Substitutions in an antibody Fv against a DUF4926 domain-containing protein

The target is a DUF4926 domain-containing protein, or possibly one domain of it, and the binder is an antibody Fv. All structures and binding effects here are computed, and nothing is measured.

Target sequence: MTLATCTGSKIACFEFMEDYHTTAITNQYITVITRDGIAWHVPVYDGDTYEVTDSDGNTAIFVV

Starting design: VH: EVQLVQSGAEVKKPGSSVKVSCKASGYTFTDYIISWVRQAPGQGLEWMGEIYPHDDSTMYAQKFQGRVTITADESTSTAYMELSSLRSEDTAVYYCARGKEPGQNIIGYWGQGTLVTVSS VL: NFMLTQPHSVSESPGKTVTISCTRSSGNIENYAVQWYQQRPGSAPTTVIYRWSNRASGVPDRFSGSIDSSSNSASLTISGLKTEDEADYYCQSLDVDINTLVFGGGTKLTVL

In silico complex, binder last:
Amino acid sequence: MTLATCTGSKIACFEFMEDYHTTAITNQYITVITRDGIAWHVPVYDGDTYEVTDSDGNTAIFVV
Amino acid sequence: EVQLVQSGAEVKKPGSSVKVSCKASGYTFTDYIISWVRQAPGQGLEWMGEIYPHDDSTMYAQKFQGRVTITADESTSTAYMELSSLRSEDTAVYYCARGKEPGQNIIGYWGQGTLVTVSS
Amino acid sequence: NFMLTQPHSVSESPGKTVTISCTRSSGNIENYAVQWYQQRPGSAPTTVIYRWSNRASGVPDRFSGSIDSSSNSASLTISGLKTEDEADYYCQSLDVDINTLVFGGGTKLTVL
């Protein structure tokens, strides 16, 4: 199973330098699974990085 | 205020298709996942699939793979669910629903529902 | 793959407390967030609880969610029951392997 590494986060369920399972990896997005079993659709941001912003404006960044 | 307003009730014959619309307002349409959930009369809730309008990516429940098509039109802030090869078992209320957070598929808001009746 | 099992119905008197269970058939419930939805007769569902215990906006604090790891179940507890709480209640979790929302069979709450 492929993992995504969080390389920065202000979103509470994602921690810096922690690995998260992925269920889809494409050139447009990844699906990241939190430790409590919630899926996040995380679009590609810049090259091989993926970034999501929550409703409070907090971001989390991933590499695969 | 987040609102999801669905198209009106439909009566269909077996073998035909139905396309239900879900017009979103009160938020940035492309940021949130739209899910489709149905409920047969007197029955529970059944997830059909979802779309992320940001990139038009879709996921479908295996049961509906090949019969359901979910689309989004950013210019009108409207999502659509089309179900083909209708059978009497497809008689249900069809709901669209928006994710609680951008990119998240936890449901936060529900449309009013659209009754689709399939009868000969 | 897993199932979420709920009692078909529960009933209790106004002012009392009711608990609706949701038992997960495989995998530890503490690793898979549970949502709860309320559906009043003739209406669309509304989200009441997300991530086991967090109330959705506007939901009264007499609604609470919890889990019990020993029975592998989640519970929705409604205290100070009101007649307006009469509804169907559904629990739900994500099947992370196939990215599918799985609902429990639903529980009809009657307030007598």

H: and L: mark the binder's heavy and light chains, and unprefixed residues belong to the target. Numbering is sequential along each chain.

In the starting design, CDR-H3 lies along the target strand carrying I38, W40 and H41, with H:G103 hydrogen-bonded to H41 backbone to backbone and H:E101 reaching the loop at S55. CDR-H2 covers Y29, H41 and P43. The light chain gathers around D36 through A39, where L:R51 forms a salt bridge with D36 and L:L94 rests against I38 and A39.

Design 1 is H:N105M/H:I106L, in CDR-H3. H:N105 only grazes A39, and H:I106 rests on I38. Predicted affinity rises, and this becomes the current lead. H:M105 lies against A39 and pairs with its backbone, while H:L106 keeps the I38 contact. H41 trades its hydrogen bonds to H:D55 and H:S57 for bonding with H:E50, and also meets H:I33. Closer pairing with the strand may explain the gain, though neither substitution is tested alone.

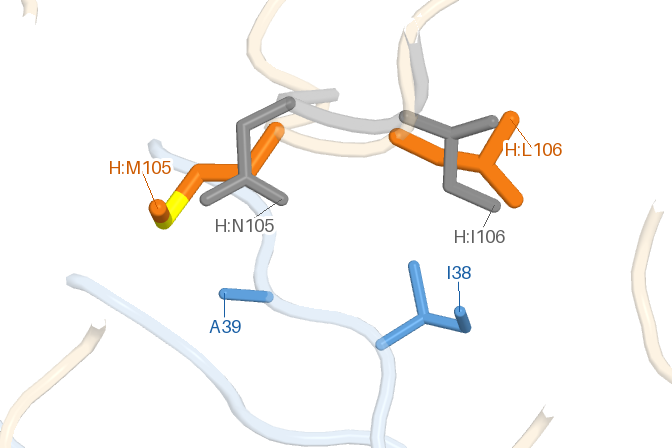
H:N105M/H:I106L beside I38 and A39, with old side chains gray, new ones orange and target residues blue. In every panel, a dashed line is a polar contact in that particular model; the description keeps to bonds found in a majority of the models.

Design 2 brings H:Q104Y/L:A33R to the current lead. H:Q104 in CDR-H3 contacts I38 and W40, while L:A33 in CDR-L1 touches I38 and bonds to the D36 backbone. Computed binding goes down sharply, and the pair is dropped. No reliable placement of the binder emerges. Both replacements are larger, so crowding around I38 is possible, but there are no contacts to confirm it.

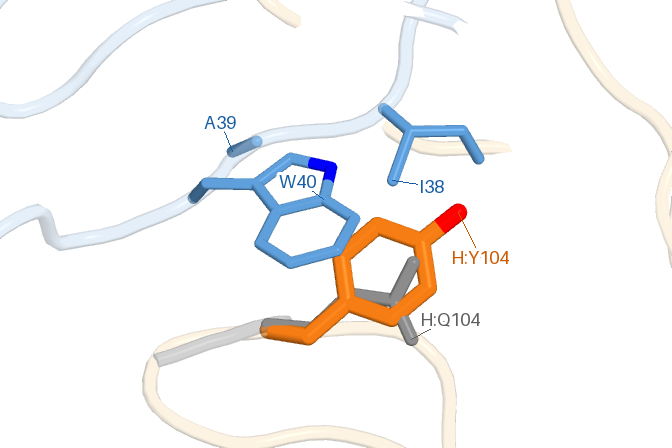
H:Q104Y laid onto the earlier design's pose, near I38, A39 and W40.

Design 3 makes the single substitution H:Y52F in CDR-H2, where the tyrosine lies against Y29 and H41. The change is predicted to be advantageous and is carried forward. Phenylalanine keeps the same partners, which suggests that the ring does the useful work. The hydroxyl may have cost something to bury without offering a hydrogen bond in return.

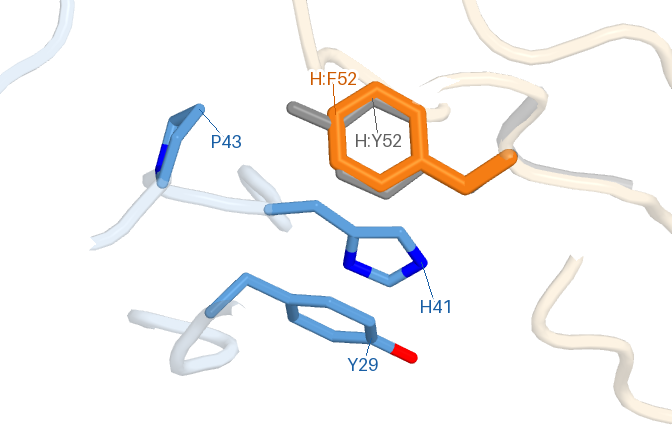
H:Y52F with Y29, H41 and P43.

Design 4 combines H:Y32Q/L:W52Y. H:Y32 in CDR-H1 just brushes S55, and L:W52 in CDR-L2 leans on D36. Predicted affinity falls, so design 3 remains the current lead. H:Q32 has no lasting contact with the target, and L:Y52 hardly reaches D36, although CDR-L1 gains contacts with D36 and G37. Either substitution could be responsible.

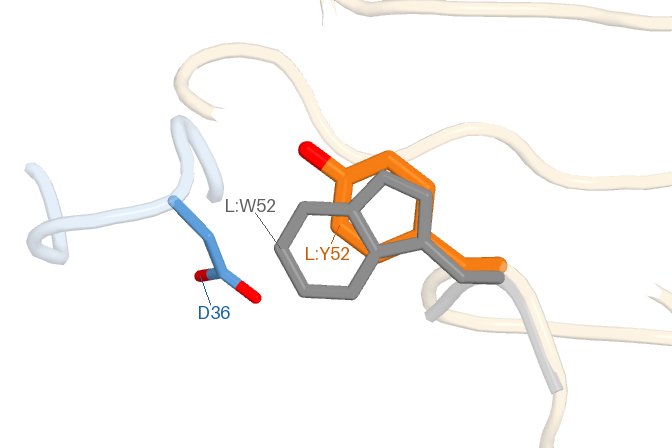
L:W52Y next to D36.

Design 5 is H:F52N/H:P102N. H:F52 contacts Y29 and H41, and H:P102 in CDR-H3 sits against D54. The pair is predicted to be severely damaging and is not kept. H:N52 holds H41 but loses Y29, as does the hydrogen bond from H:S57. H:N102 stays on D54 and adds a hydrogen bond to the T53 backbone. That bond apparently cannot make up for losing the aromatic ring, the rigidity of proline, or both.

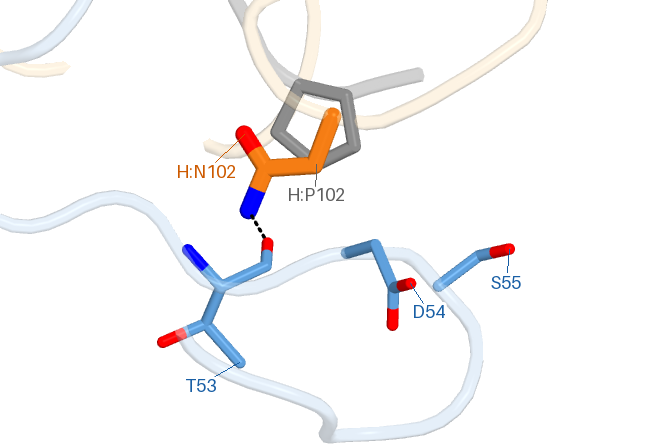
H:P102N with T53, D54 and S55.

Design 6 tests H:E101R in CDR-H3. The glutamate lies on W40 and hydrogen-bonds to the side chain and backbone of S55, close to the like charge of D54. Computed binding drops steeply, and the current lead stands. The complex has no dependable predicted arrangement. Arginine would complement D54 in charge, but it may be too long for this site.

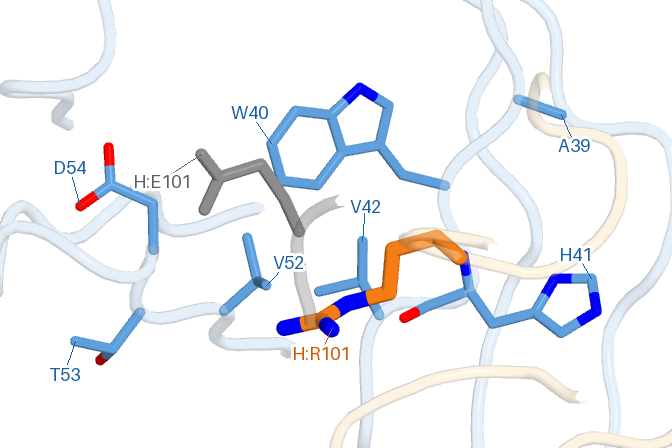
H:E101R laid onto the earlier design's pose, with W40, H41, D54 and neighbouring target residues.

Design 7 is H:Y32N, replacing the tyrosine at the fringe of S55. Predicted affinity falls a long way, and the tyrosine stays. H:N32 makes no persistent target contact. In CDR-H2, H:F52 shifts from Y29 to P43, and H:D55 and H:S57 also let go of Y29. Since H:Y32 itself scarcely meets the target, it probably helps by supporting the loops that do.

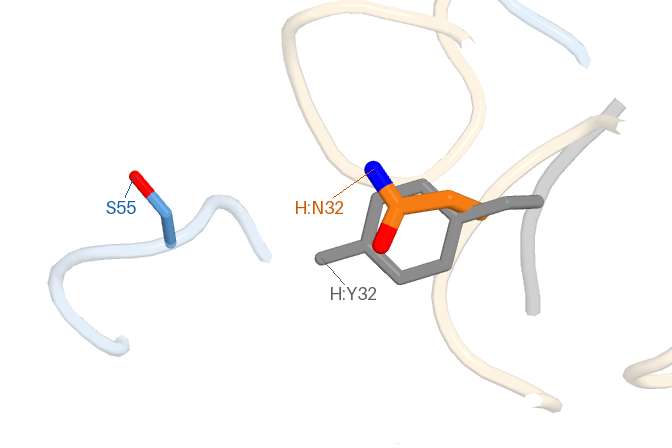
H:Y32N near S55.

Design 8 pairs H:G103V/L:Y32W. H:G103 bonds to the H41 backbone, and L:Y32 in CDR-L1 makes only glancing contact with D36. Computed binding goes far down, and neither is adopted. H:V103 keeps the backbone bond and touches W40, H41 and V52, while L:W32 reaches I33 and G37. However, H41 loses H:I33 and H:E50, and Y29 loses H:F52. The added bulk seems to create contacts at the expense of better ones.

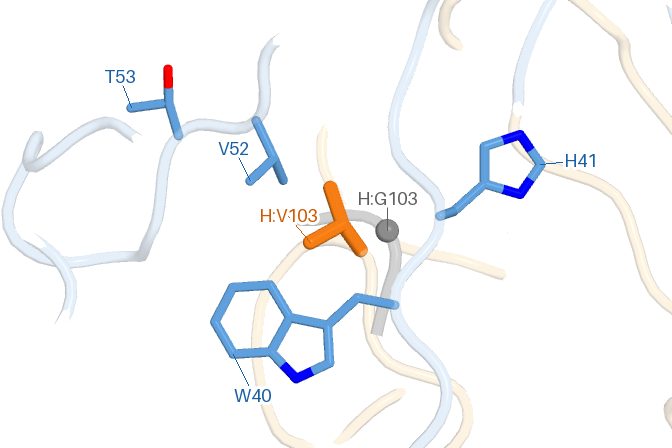
H:G103V among W40, H41, V52 and T53.

Design 9 is H:I33Y/H:E101R. H:I33 in CDR-H1 rests against H41, and H:E101 engages W40 and S55. The combination is predicted to be very damaging, leaving design 3 as the current lead. As with the arginine alone, the binder cannot be placed with confidence. The tyrosine provides no rescue, and its own effect cannot be read.

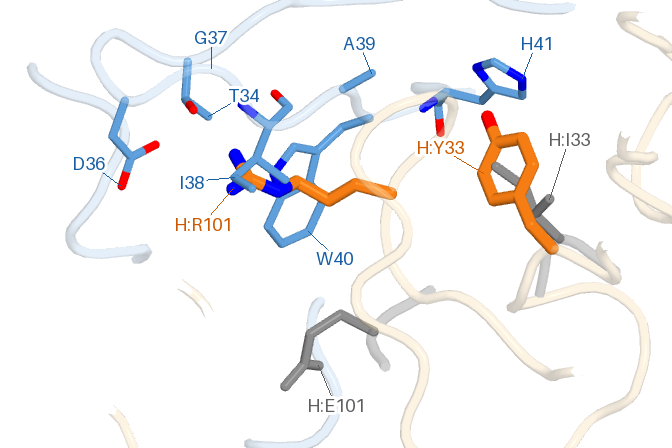
H:I33Y/H:E101R laid onto the earlier design's pose, with T34 and D36 through H41.

Design 10 introduces H:Q104E/L:W52G. The glutamine lies across I38 and W40, and the tryptophan contacts D36. Computed binding goes up, making this the current lead. H:E104 keeps the glutamine's partners. L:G52 has no stable contact, but L:A33 now settles against D36. Removing the large ring may let that target loop sit more comfortably, though the gain could equally come from the glutamate.

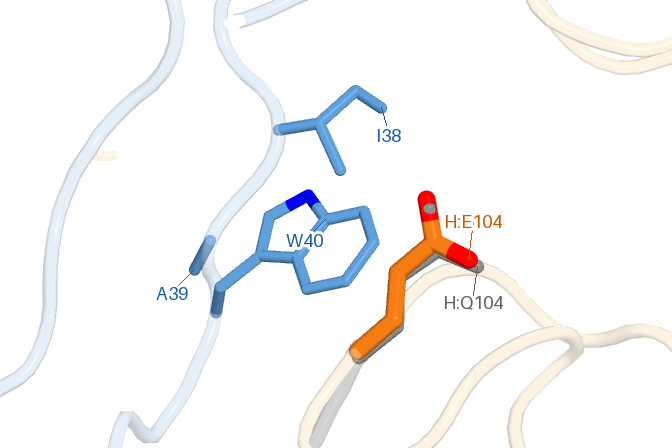
H:Q104E with I38, A39 and W40.

Design 11 is H:G103A/L:L94G. H:G103 pairs with the H41 backbone, and L:L94 in CDR-L3 covers I38 and A39. Predicted affinity falls heavily, and both are set aside. H:A103 retains the backbone bond and presses on H41, whereas L:G94 no longer holds the target. Lost hydrophobic cover is a likely cause, but a side chain at H:103 may also contribute.

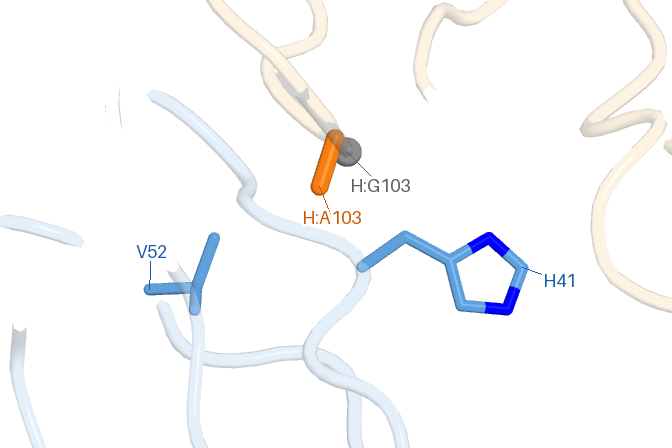
H:G103A beside H41 and V52.

Design 12 makes L:N99L in CDR-L3, where the asparagine hydrogen-bonds to T23. Predicted affinity rises, and this design takes over as the current lead. L:L99 gives up the bond and rests on T31, while H:M59 gains contact with I25. Nonpolar packing appears to be worth more here than a hydrogen bond that water could also supply.

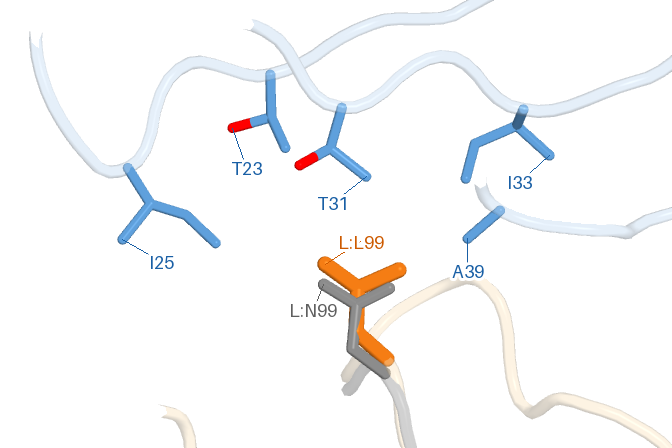
L:N99L with T23, I25, T31, I33 and A39.

Design 13 is H:Y32A/H:E101N. The tyrosine skims S55, while the glutamate bonds to S55 and lies on W40. Computed binding goes down, so the pair is not retained. H:N101 touches W40 and D54 and bonds to the S55 backbone, but not to its side chain. New contacts from H:H54 to Q28 and H:K100 to S55 evidently do not compensate. This design alone cannot assign the loss.

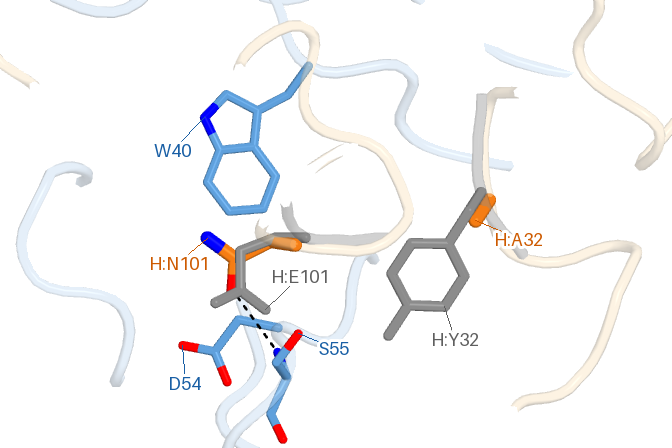
H:Y32A/H:E101N with W40, D54 and S55.

Design 14 tests H:H54Y in CDR-H2, where the histidine sits against P43. The substitution is predicted to be tolerated, with about the same binding, and the current lead is unchanged. Tyrosine keeps P43 and also reaches Q28. Either ring seems adequate, and the extra contact brings no clear benefit.

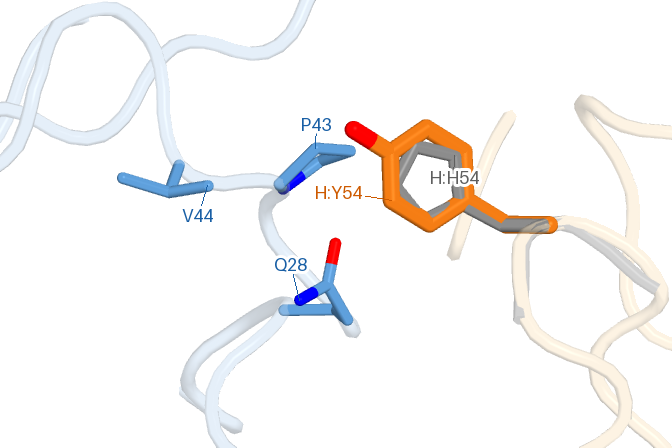
H:H54Y beside Q28, P43 and V44.

Design 15 is H:E101Q, which neutralizes the glutamate that contacts W40 and S55 near D54. Predicted affinity falls, and glutamate is kept. Glutamine preserves the W40 contact and the hydrogen bonds to S55 while removing the like-charge pairing, so the contacts do not explain the loss.

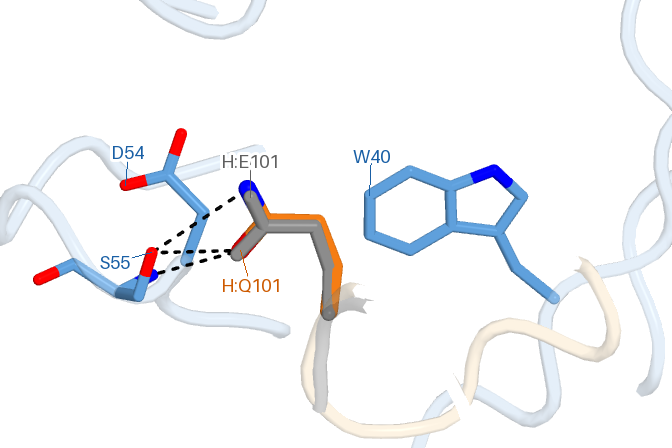
H:E101Q with W40, D54 and S55.

Design 16 places a shorter amide, H:E101N, at the same site by W40 and S55. Computed binding holds about level, and design 12 stays the current lead. H:N101 keeps W40 and the S55 hydrogen bonds and lies against D54, while H:P102 gains T53. A negative charge therefore looks dispensable, yet removing it brings no predicted gain with either amide. The comparison also points to H:Y32A as the likely source of the loss in design 13.

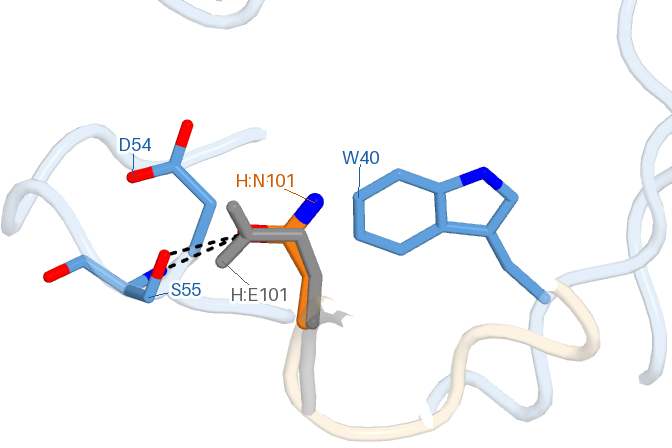
H:E101N with W40, D54 and S55.

Design 17 is H:H54K/H:M105E. H:H54 rests on P43, and H:M105 contacts A39 and H41 while pairing with the A39 backbone. The pair is predicted to be strongly damaging and is discarded. H:K54 loses hold of the target. H:E105 keeps A39 but leaves H41, which exchanges H:I33 and H:E50 for H:D55, and H:F52 parts from Y29. A carboxylate may suit methionine's nonpolar niche poorly, though the missing ring at P43 could matter too.

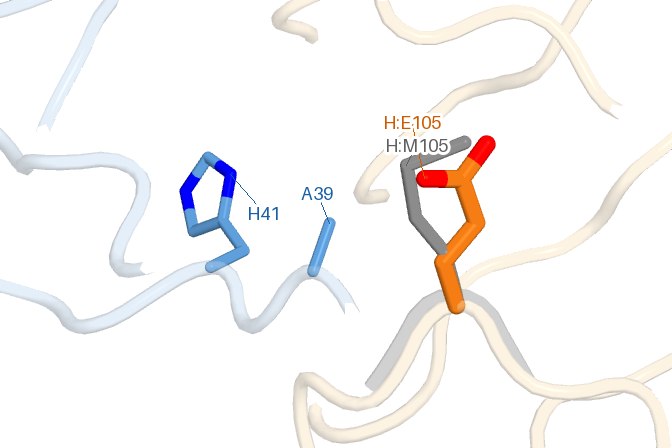
H:M105E with A39 and H41.

The best design overall is design 12, with predicted binding far better than that of the start. It carries H:Y52F/H:Q104E/H:N105M/H:I106L/L:W52G/L:N99L.

Final design: VH: EVQLVQSGAEVKKPGSSVKVSCKASGYTFTDYIISWVRQAPGQGLEWMGEIFPHDDSTMYAQKFQGRVTITADESTSTAYMELSSLRSEDTAVYYCARGKEPGEMLIGYWGQGTLVTVSS VL: NFMLTQPHSVSESPGKTVTISCTRSSGNIENYAVQWYQQRPGSAPTTVIYRGSNRASGVPDRFSGSIDSSSNSASLTISGLKTEDEADYYCQSLDVDILTLVFGGGTKLTVL

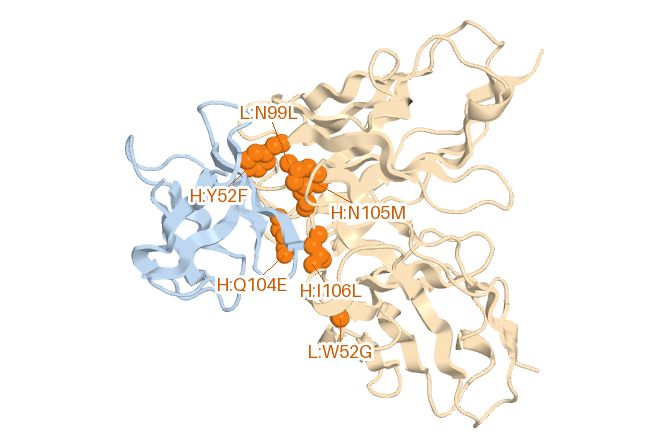
The whole final complex, with the target pale blue, the binder pale orange and side chains that differ from the start as orange spheres.

The predictions favor a binder that pairs its backbone with the target, through H:G103 to H41, H:M105 to A39 and L:A33 to D36, and surrounds that stretch with nonpolar side chains. That means methionine at H:105, leucines at H:106 and L:94 over I38, phenylalanine at H:52 against Y29 and H41, and leucine at L:99 on T31. Polar contacts complete the modelled site: H:E50 with H41, L:R51 with D36, and glutamate or asparagine at H:101 with S55. Histidine or tyrosine serves at H:54, and H:E104 and L:G52 are favored as a pair.

The predictions also favor keeping H:Y32 despite its slight contact, and avoiding arginine or glutamine at H:101. With less certainty, because the evidence comes from paired substitutions, they argue against any side chain at H:103, extra bulk at H:104 or L:33, a negative charge at H:105, and the loss of H:P102 or of the hydrophobic side chains at H:52 and L:94.